What a nanobody needs to bind an acyl carrier protein

A helical tyrosine, offering both a flat ring and a hydrogen-bonding hydroxyl, stands out in this site on our target, an acyl carrier protein from Caenorhabditis.

Target sequence: MFEEYLNAPTVEGKVQQLIGFLVQKDASEIGNDFAFRDEDPDRAEYFNTMIAEALTSFFNVPSDLSDVEPLNTVQDIVDRINNAE

Starting nanobody: QWQLVESGGGLVQAGGSLRLSCTASGRMSDLRAVGWYRQTAGNEREWVAYIAVFGFTRYADSVKGRFTISRDNAKNTVYLQMNSLKPEDTAVYYCAALNRPPTSFRDPSSYNSWGQGTPVTVSS

Structure prediction before any mutation:
């Protein structure tokens, strides 16, 4: 399921694809400093749910909603993935 | 919007099983989520489950472990497998579709297309 959508060769590319999907933008528009929460603060539950599931099920970084709440940029997500290695 | 048709409802004994189907007019893979809701007379619609485009699923506590939502994109259909049914599961079941970023996958106001409903009765 995730593999159909998150197929870039790098962790950064996959996270850019994830965030692009969540905000309805192409991954090429999503830089690592992209602050996805600033664009729509009313969608915190949506972001937290989708990011937590992707981290846990696709990236194998067990994450609950409280782990995801402080993550604000693509780079924050990438750092969490790389630091869990 | 998307047209959705539910089927598979009926009468079943407590402890029994039913599988509901929700077939969409457009490509199921283009939807961000499909959810199931249920409603009893005189009450608000209750969220039951949803499946998101990535295959992510969530369930209401009252059905967790008994109900399973699944999707067949080739048939443009979402299923709700309902096992170990209880009289409390008696309701009209609705499927709903969502094609834009929601505020919540559980909030019925986030869903912009609804089916007609399929009645389920669980006798004791």

Residues are numbered sequentially along each chain, not by an antibody scheme. Initially, the binder's Arg32 in CDR1 and Pro101, Pro102 and Phe105 in CDR3 gather around that tyrosine, target Tyr46. The binder's CDR2 loop meets the neighbouring surface with Val53, Phe54 and Phe56. Every structure and outcome here is computed, with no binding measurement behind it.

1. Q: After Ala52→Thr in CDR2, how well does the nanobody bind? A: Probably better than before. Alanine makes no lasting contact, whereas threonine reaches target Met50, perhaps filling a gap. Other contacts shift too: binder Val53 and Phe54 leave target Tyr5, and binder Phe54 meets target Phe58. This becomes the working design.

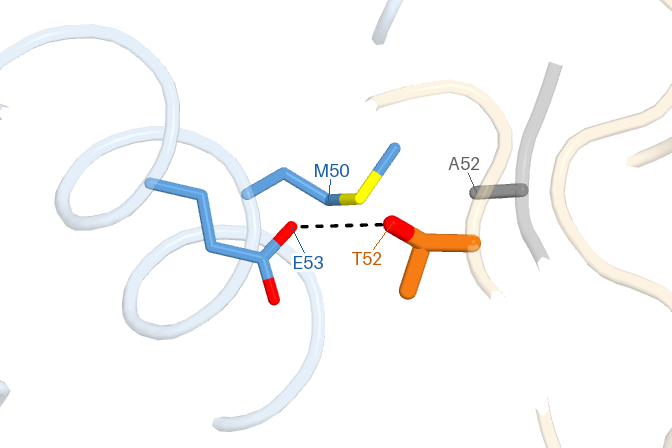
Ala52→Thr beside target Met50 and Glu53, with the old side chain gray, the new one orange and target residues blue. These views use one predicted model apiece and draw its polar contacts as dashes; the text counts only contacts that most of the models share.

2. Q: Does Arg32→Ile in CDR1 make the association less stable? A: No, predicted stability is about the same. Isoleucine loses arginine's hydrogen bonds to target Tyr46 and the Phe21 backbone but still rests against both residues. A new salt bridge from binder Arg58 to target Glu53 may compensate. The edit is not kept.

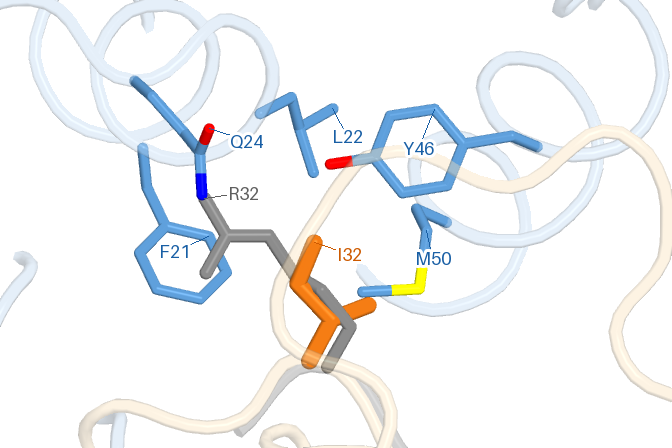
Arg32→Ile with target Phe21, Tyr46 and their neighbours.

3. Q: What should we expect from Phe56→Gly in CDR2, relative to the working design? A: Binding is likely much improved. The ring that leaned on target Glu53 is gone, and the binder's backbone hydrogen-bonds to that glutamate instead. Binder Thr52 also settles against it, suggesting that removing bulk lets the loop approach the helix. The working design now carries Thr52 and Gly56.

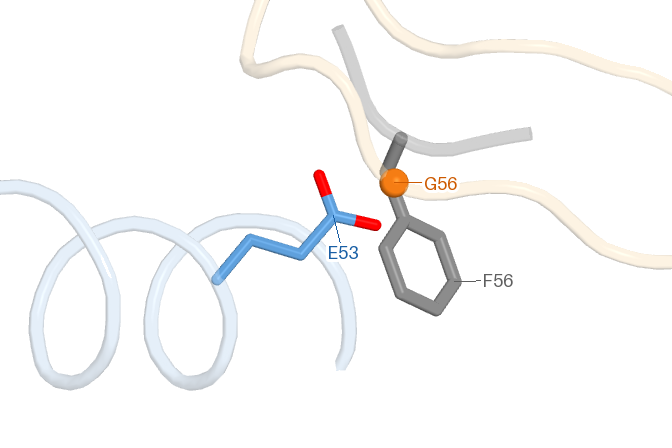
Phe56→Gly beside target Glu53.

4. Q: Would you expect Arg32→Ile to help on this new background? A: No, predicted engagement seems unaffected. Isoleucine keeps contact with target Tyr46 but gives up target Phe21 and arginine's hydrogen bonds. Those bonds appear dispensable when a suitable hydrophobic side chain takes over. The working design retains arginine.

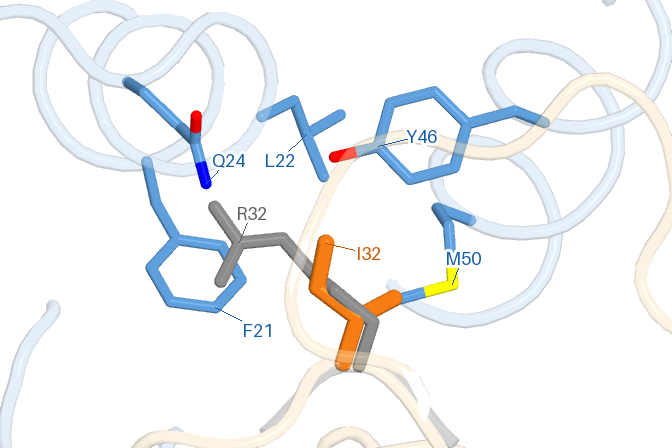
Arg32→Ile near target Phe21, Tyr46 and Met50.

5. Q: Is Phe105→Leu in CDR3 deleterious to binding? A: No, it is predicted to be neutral. Leucine still covers target Tyr46 and Thr49, though not Met50, so an aromatic ring seems optional here. The hydrogen bond from binder Gly56 to target Glu53 also disappears without evident cost. Phenylalanine stays.

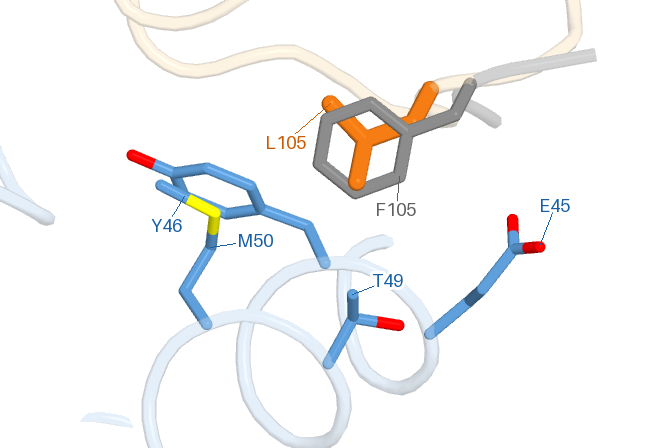
Phe105→Leu with target Glu45, Tyr46, Thr49 and Met50.

6. Q: How well does the nanobody bind after Arg100→Glu in CDR3? A: Probably about as well as before. Arginine only grazes target Gln24, while glutamate hydrogen-bonds to it. Such a bond may gain little over bonding to water, and the working design is unchanged.

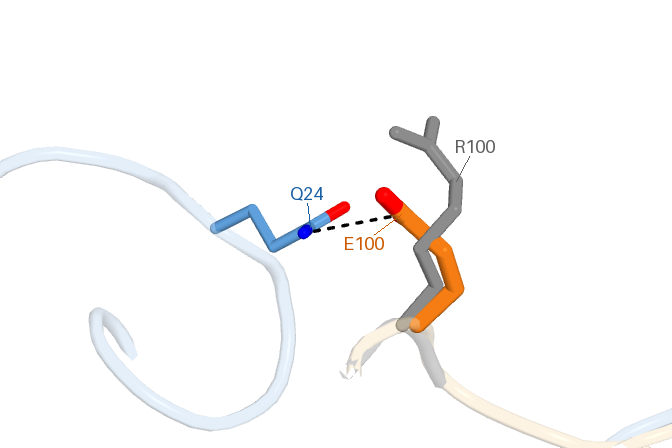
Arg100→Glu beside target Gln24.

7. Q: Does Gly56→Tyr destabilize the complex? A: Yes, the modelled association is far less stable. Tyrosine lies against target Glu53, Thr56 and Ser57 and forms hydrogen bonds of its own, replacing glycine's backbone bond. But binder Phe54 loses target Leu22, hinting that the bulk unseats the loop. Glycine stays.

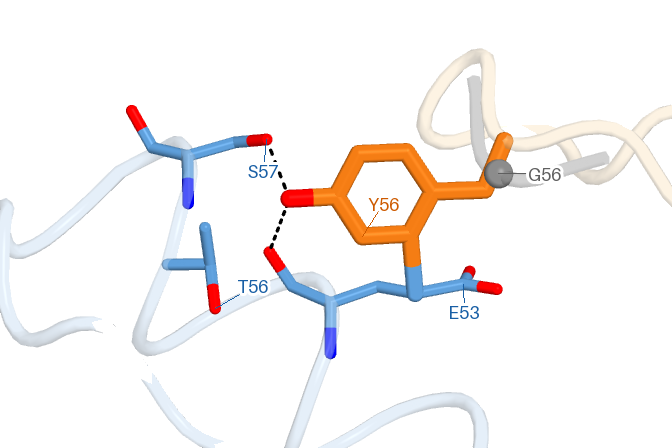
Gly56→Tyr with target Glu53, Thr56 and Ser57.

8. Q: How should Thr52→Phe compare with the working design? A: Binding is likely much impaired. Threonine touches target Met50 and hydrogen-bonds to target Glu53; phenylalanine does neither, resting on that glutamate and target Thr49. Binder Val53 and Phe54 both lose target Phe21, as though the ring wedges CDR2 away. Threonine stays.

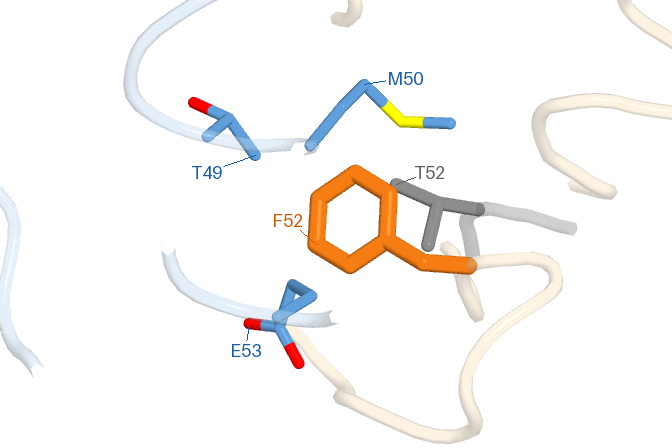
Thr52→Phe with target Thr49, Met50 and Glu53.

9. Q: Would Phe54→Val in CDR2 help the binder engage? A: No, it should hinder engagement severely. Phenylalanine occupies a largely hydrophobic pocket formed by target Phe2, Leu18, Phe21, Leu22, Met50, Glu53, Ala54 and Phe58. Valine reaches only the target's Phe2, Glu53 and Phe58, presumably leaving much of the pocket empty. The edit is dropped.

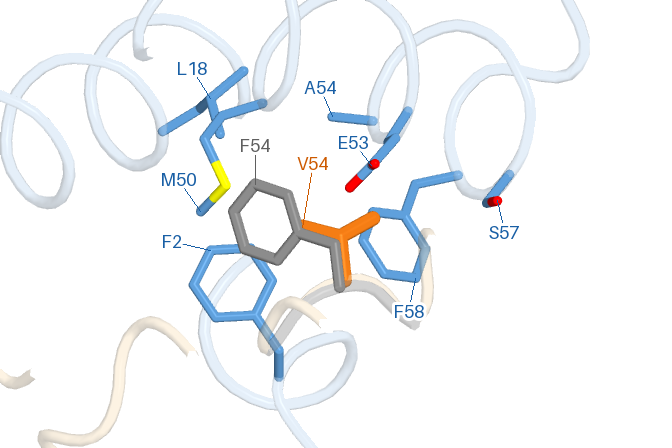
Phe54→Val among target residues including Phe2, Leu18, Met50 and Phe58.

10. Q: Is Thr52→Asn deleterious? A: Yes, strongly so in the prediction. Threonine fits against target Met50 and Glu53, and asparagine, though polar too, lacks its methyl group and β-branch. This design cannot be placed reliably on the target, however, so contacts cannot explain the loss. It is set aside.

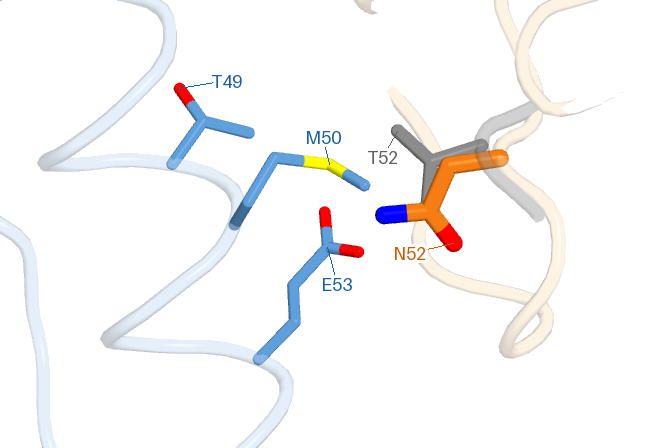
Thr52→Asn laid onto the earlier design's pose, with target Thr49, Met50 and Glu53.

11. Q: After Phe54→Met, how well does the nanobody bind? A: Probably less well than before. Methionine preserves much of the pocket contact but misses target Leu18, Phe21 and Leu22. A flexible chain seems only a partial substitute for the broad ring, which stays.

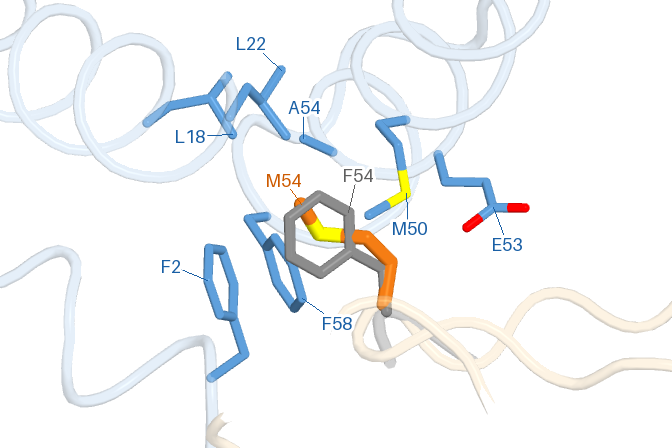
Phe54→Met among target residues including Phe2, Leu18, Leu22 and Phe58.

12. Q: Does Arg32→Trp make the association less stable? A: Yes, predicted stability falls. Tryptophan touches target Phe21 and Tyr46 and adds Leu22, but lacks arginine's hydrogen bonds. Since isoleucine sheds those bonds harmlessly, the rigid ring's shape is the likelier problem. Arginine remains.

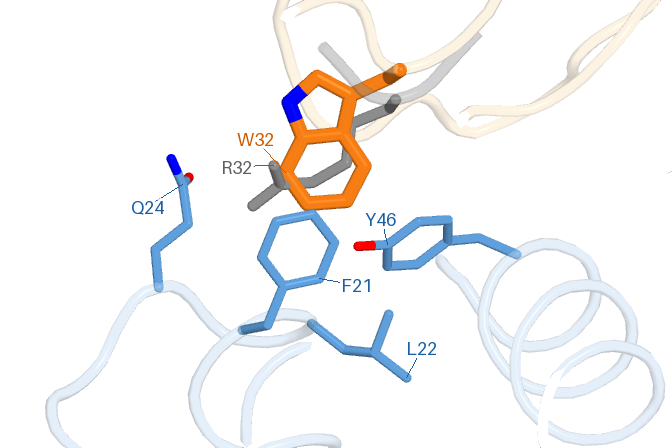
Arg32→Trp with target Phe21, Leu22, Gln24 and Tyr46.

13. Q: What is the expected outcome of Pro101→Trp in CDR3? A: Binding is likely far weaker than in the working design. Tryptophan keeps proline's contacts with target Gln24, Arg43 and Tyr46 and adds target Leu22, Val23 and Asp40. The contacts do not explain the drop; perhaps proline's rigidity holds the loop in shape. Proline stays.

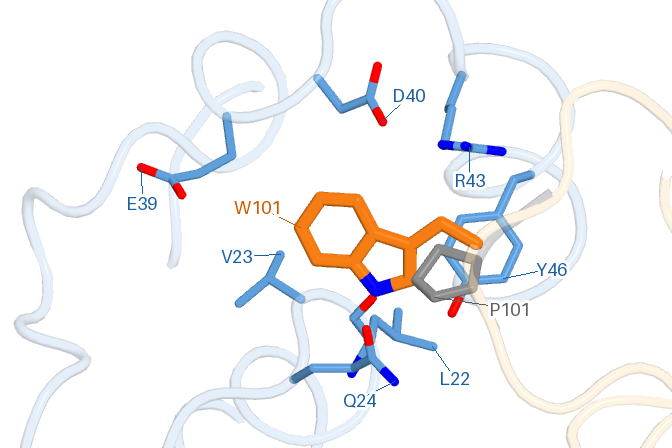
Pro101→Trp among target residues including Leu22, Gln24, Arg43 and Tyr46.

14. Q: Would you expect Phe54→Leu to aid engagement? A: No, it should be a major hindrance. Leucine loses target Leu18, Phe21, Leu22 and Phe58, and binder Gly56 loses its backbone hydrogen bond. Hydrophobicity alone appears insufficient without the ring's reach and flat shape. The edit is dropped.

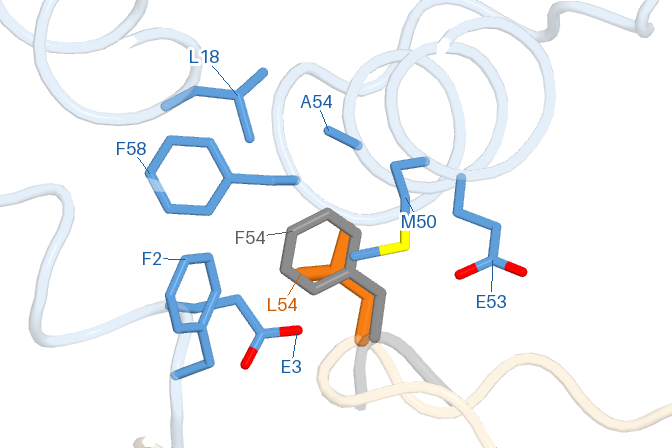
Phe54→Leu among target residues including Phe2, Leu18, Met50 and Phe58.

15. Q: Is Ser104→Val in CDR3 deleterious to binding? A: Yes, it is predicted to be. Serine hydrogen-bonds to target Glu45, which valine merely brushes, although the backbone of binder Phe105 picks up a bond there. Designs 4 and 6 lose serine's bond without penalty, so the cost may lie in placing a branched, nonpolar group beside a charge. Serine stays.

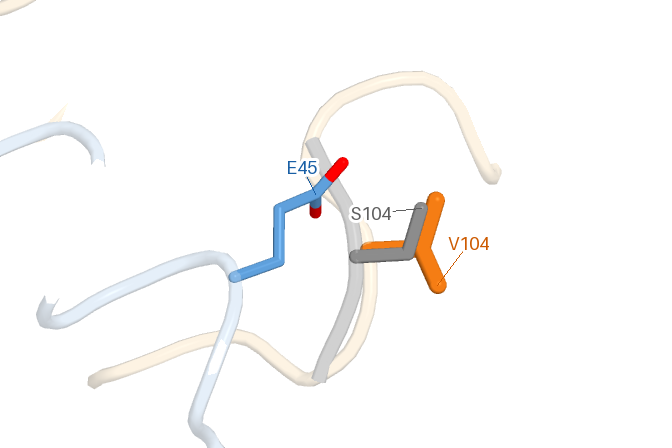
Ser104→Val beside target Glu45.

16. Q: How does binding fare after Arg32→Val? A: Probably worse than before. Where arginine engages target Phe21 and Tyr46, valine only skims target Tyr46 and Met50. One carbon smaller than isoleucine, it seems too short to pack properly, and it is not kept.

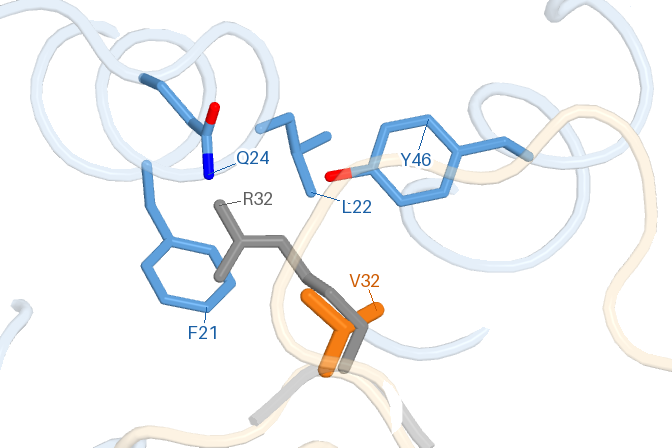
Arg32→Val with target Phe21, Leu22, Gln24 and Tyr46.

17. Q: Does Pro102→Lys in CDR3 loosen the association? A: Yes, computed stability falls sharply. Proline sits against target Tyr46, whereas lysine hardly reaches it or target Arg43. Lost packing, a floppier loop and a positive charge near that arginine could all contribute. Proline remains.

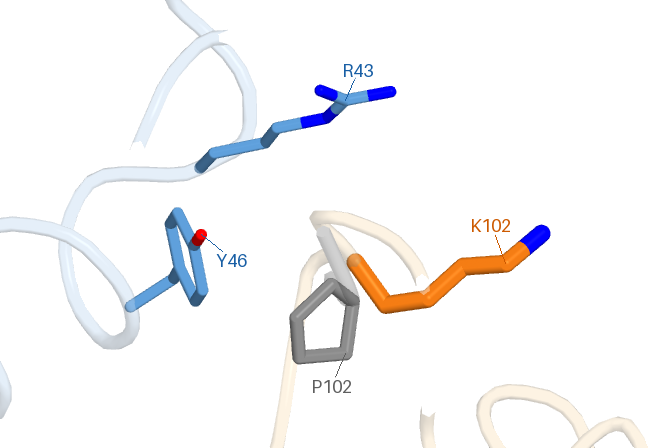
Pro102→Lys with target Arg43 and Tyr46.

18. Q: Where should Arg32→Ser stand relative to the working design? A: Binding is likely greatly impaired. Arginine's hold on target Phe21 and Tyr46 vanishes, and serine makes no persistent contact. From isoleucine to valine to serine, predicted binding appears to fade along with packing. The edit is dropped.

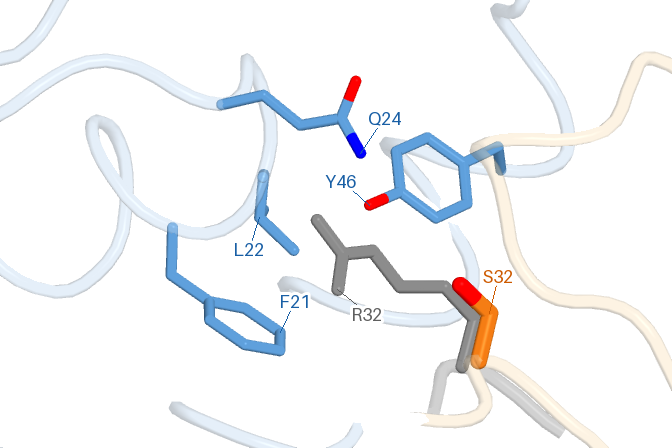
Arg32→Ser with target Phe21, Leu22, Gln24 and Tyr46.

19. Q: Would Gly56→Arg help the binder engage the target? A: No, it should hinder engagement greatly. Despite their opposite charges, arginine rests on target Glu53 without a salt bridge. Glycine's backbone bond is lost, and binder Thr52 parts from that glutamate altogether. Bulk again seems to displace the loop, so glycine stays.

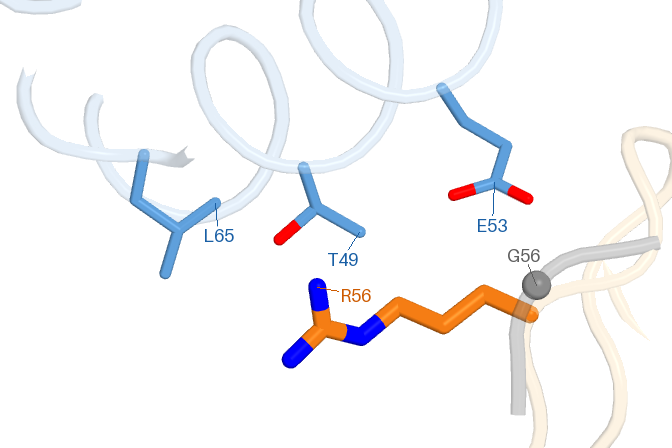
Gly56→Arg with target Thr49, Glu53 and Leu65.

The best overall is design 3, carrying Ala52→Thr and Phe56→Gly. It is predicted to bind far better than the starting nanobody, with a confidently modelled interface.

Final sequence: QWQLVESGGGLVQAGGSLRLSCTASGRMSDLRAVGWYRQTAGNEREWVAYITVFGGTRYADSVKGRFTISRDNAKNTVYLQMNSLKPEDTAVYYCAALNRPPTSFRDPSSYNSWGQGTPVTVSS

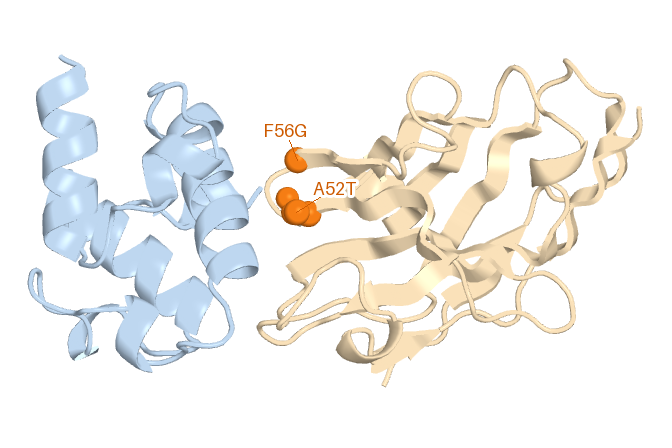
The final complex, with the target pale blue, the binder pale orange and side chains that differ from the start as orange spheres.

What, then, does this target want? In CDR2, the predictions favor phenylalanine at binder position 54, filling the hydrophobic pocket as methionine, leucine and valine do not. They favor threonine at 52, against target Met50 and Glu53, over alanine, asparagine or phenylalanine. At binder position 56 they favor glycine over every large side chain tried, probably more for the room it leaves than for its hydrogen bond.

Around target Tyr46, the predictions favor arginine or isoleucine at binder position 32, prolines at 101 and 102, and phenylalanine or leucine at 105. Serine is preferred to valine at binder position 104, while 100 tolerates either charge. They argue against short side chains or tryptophan at 32, against replacing the prolines, and against adding bulk merely to touch more of the target.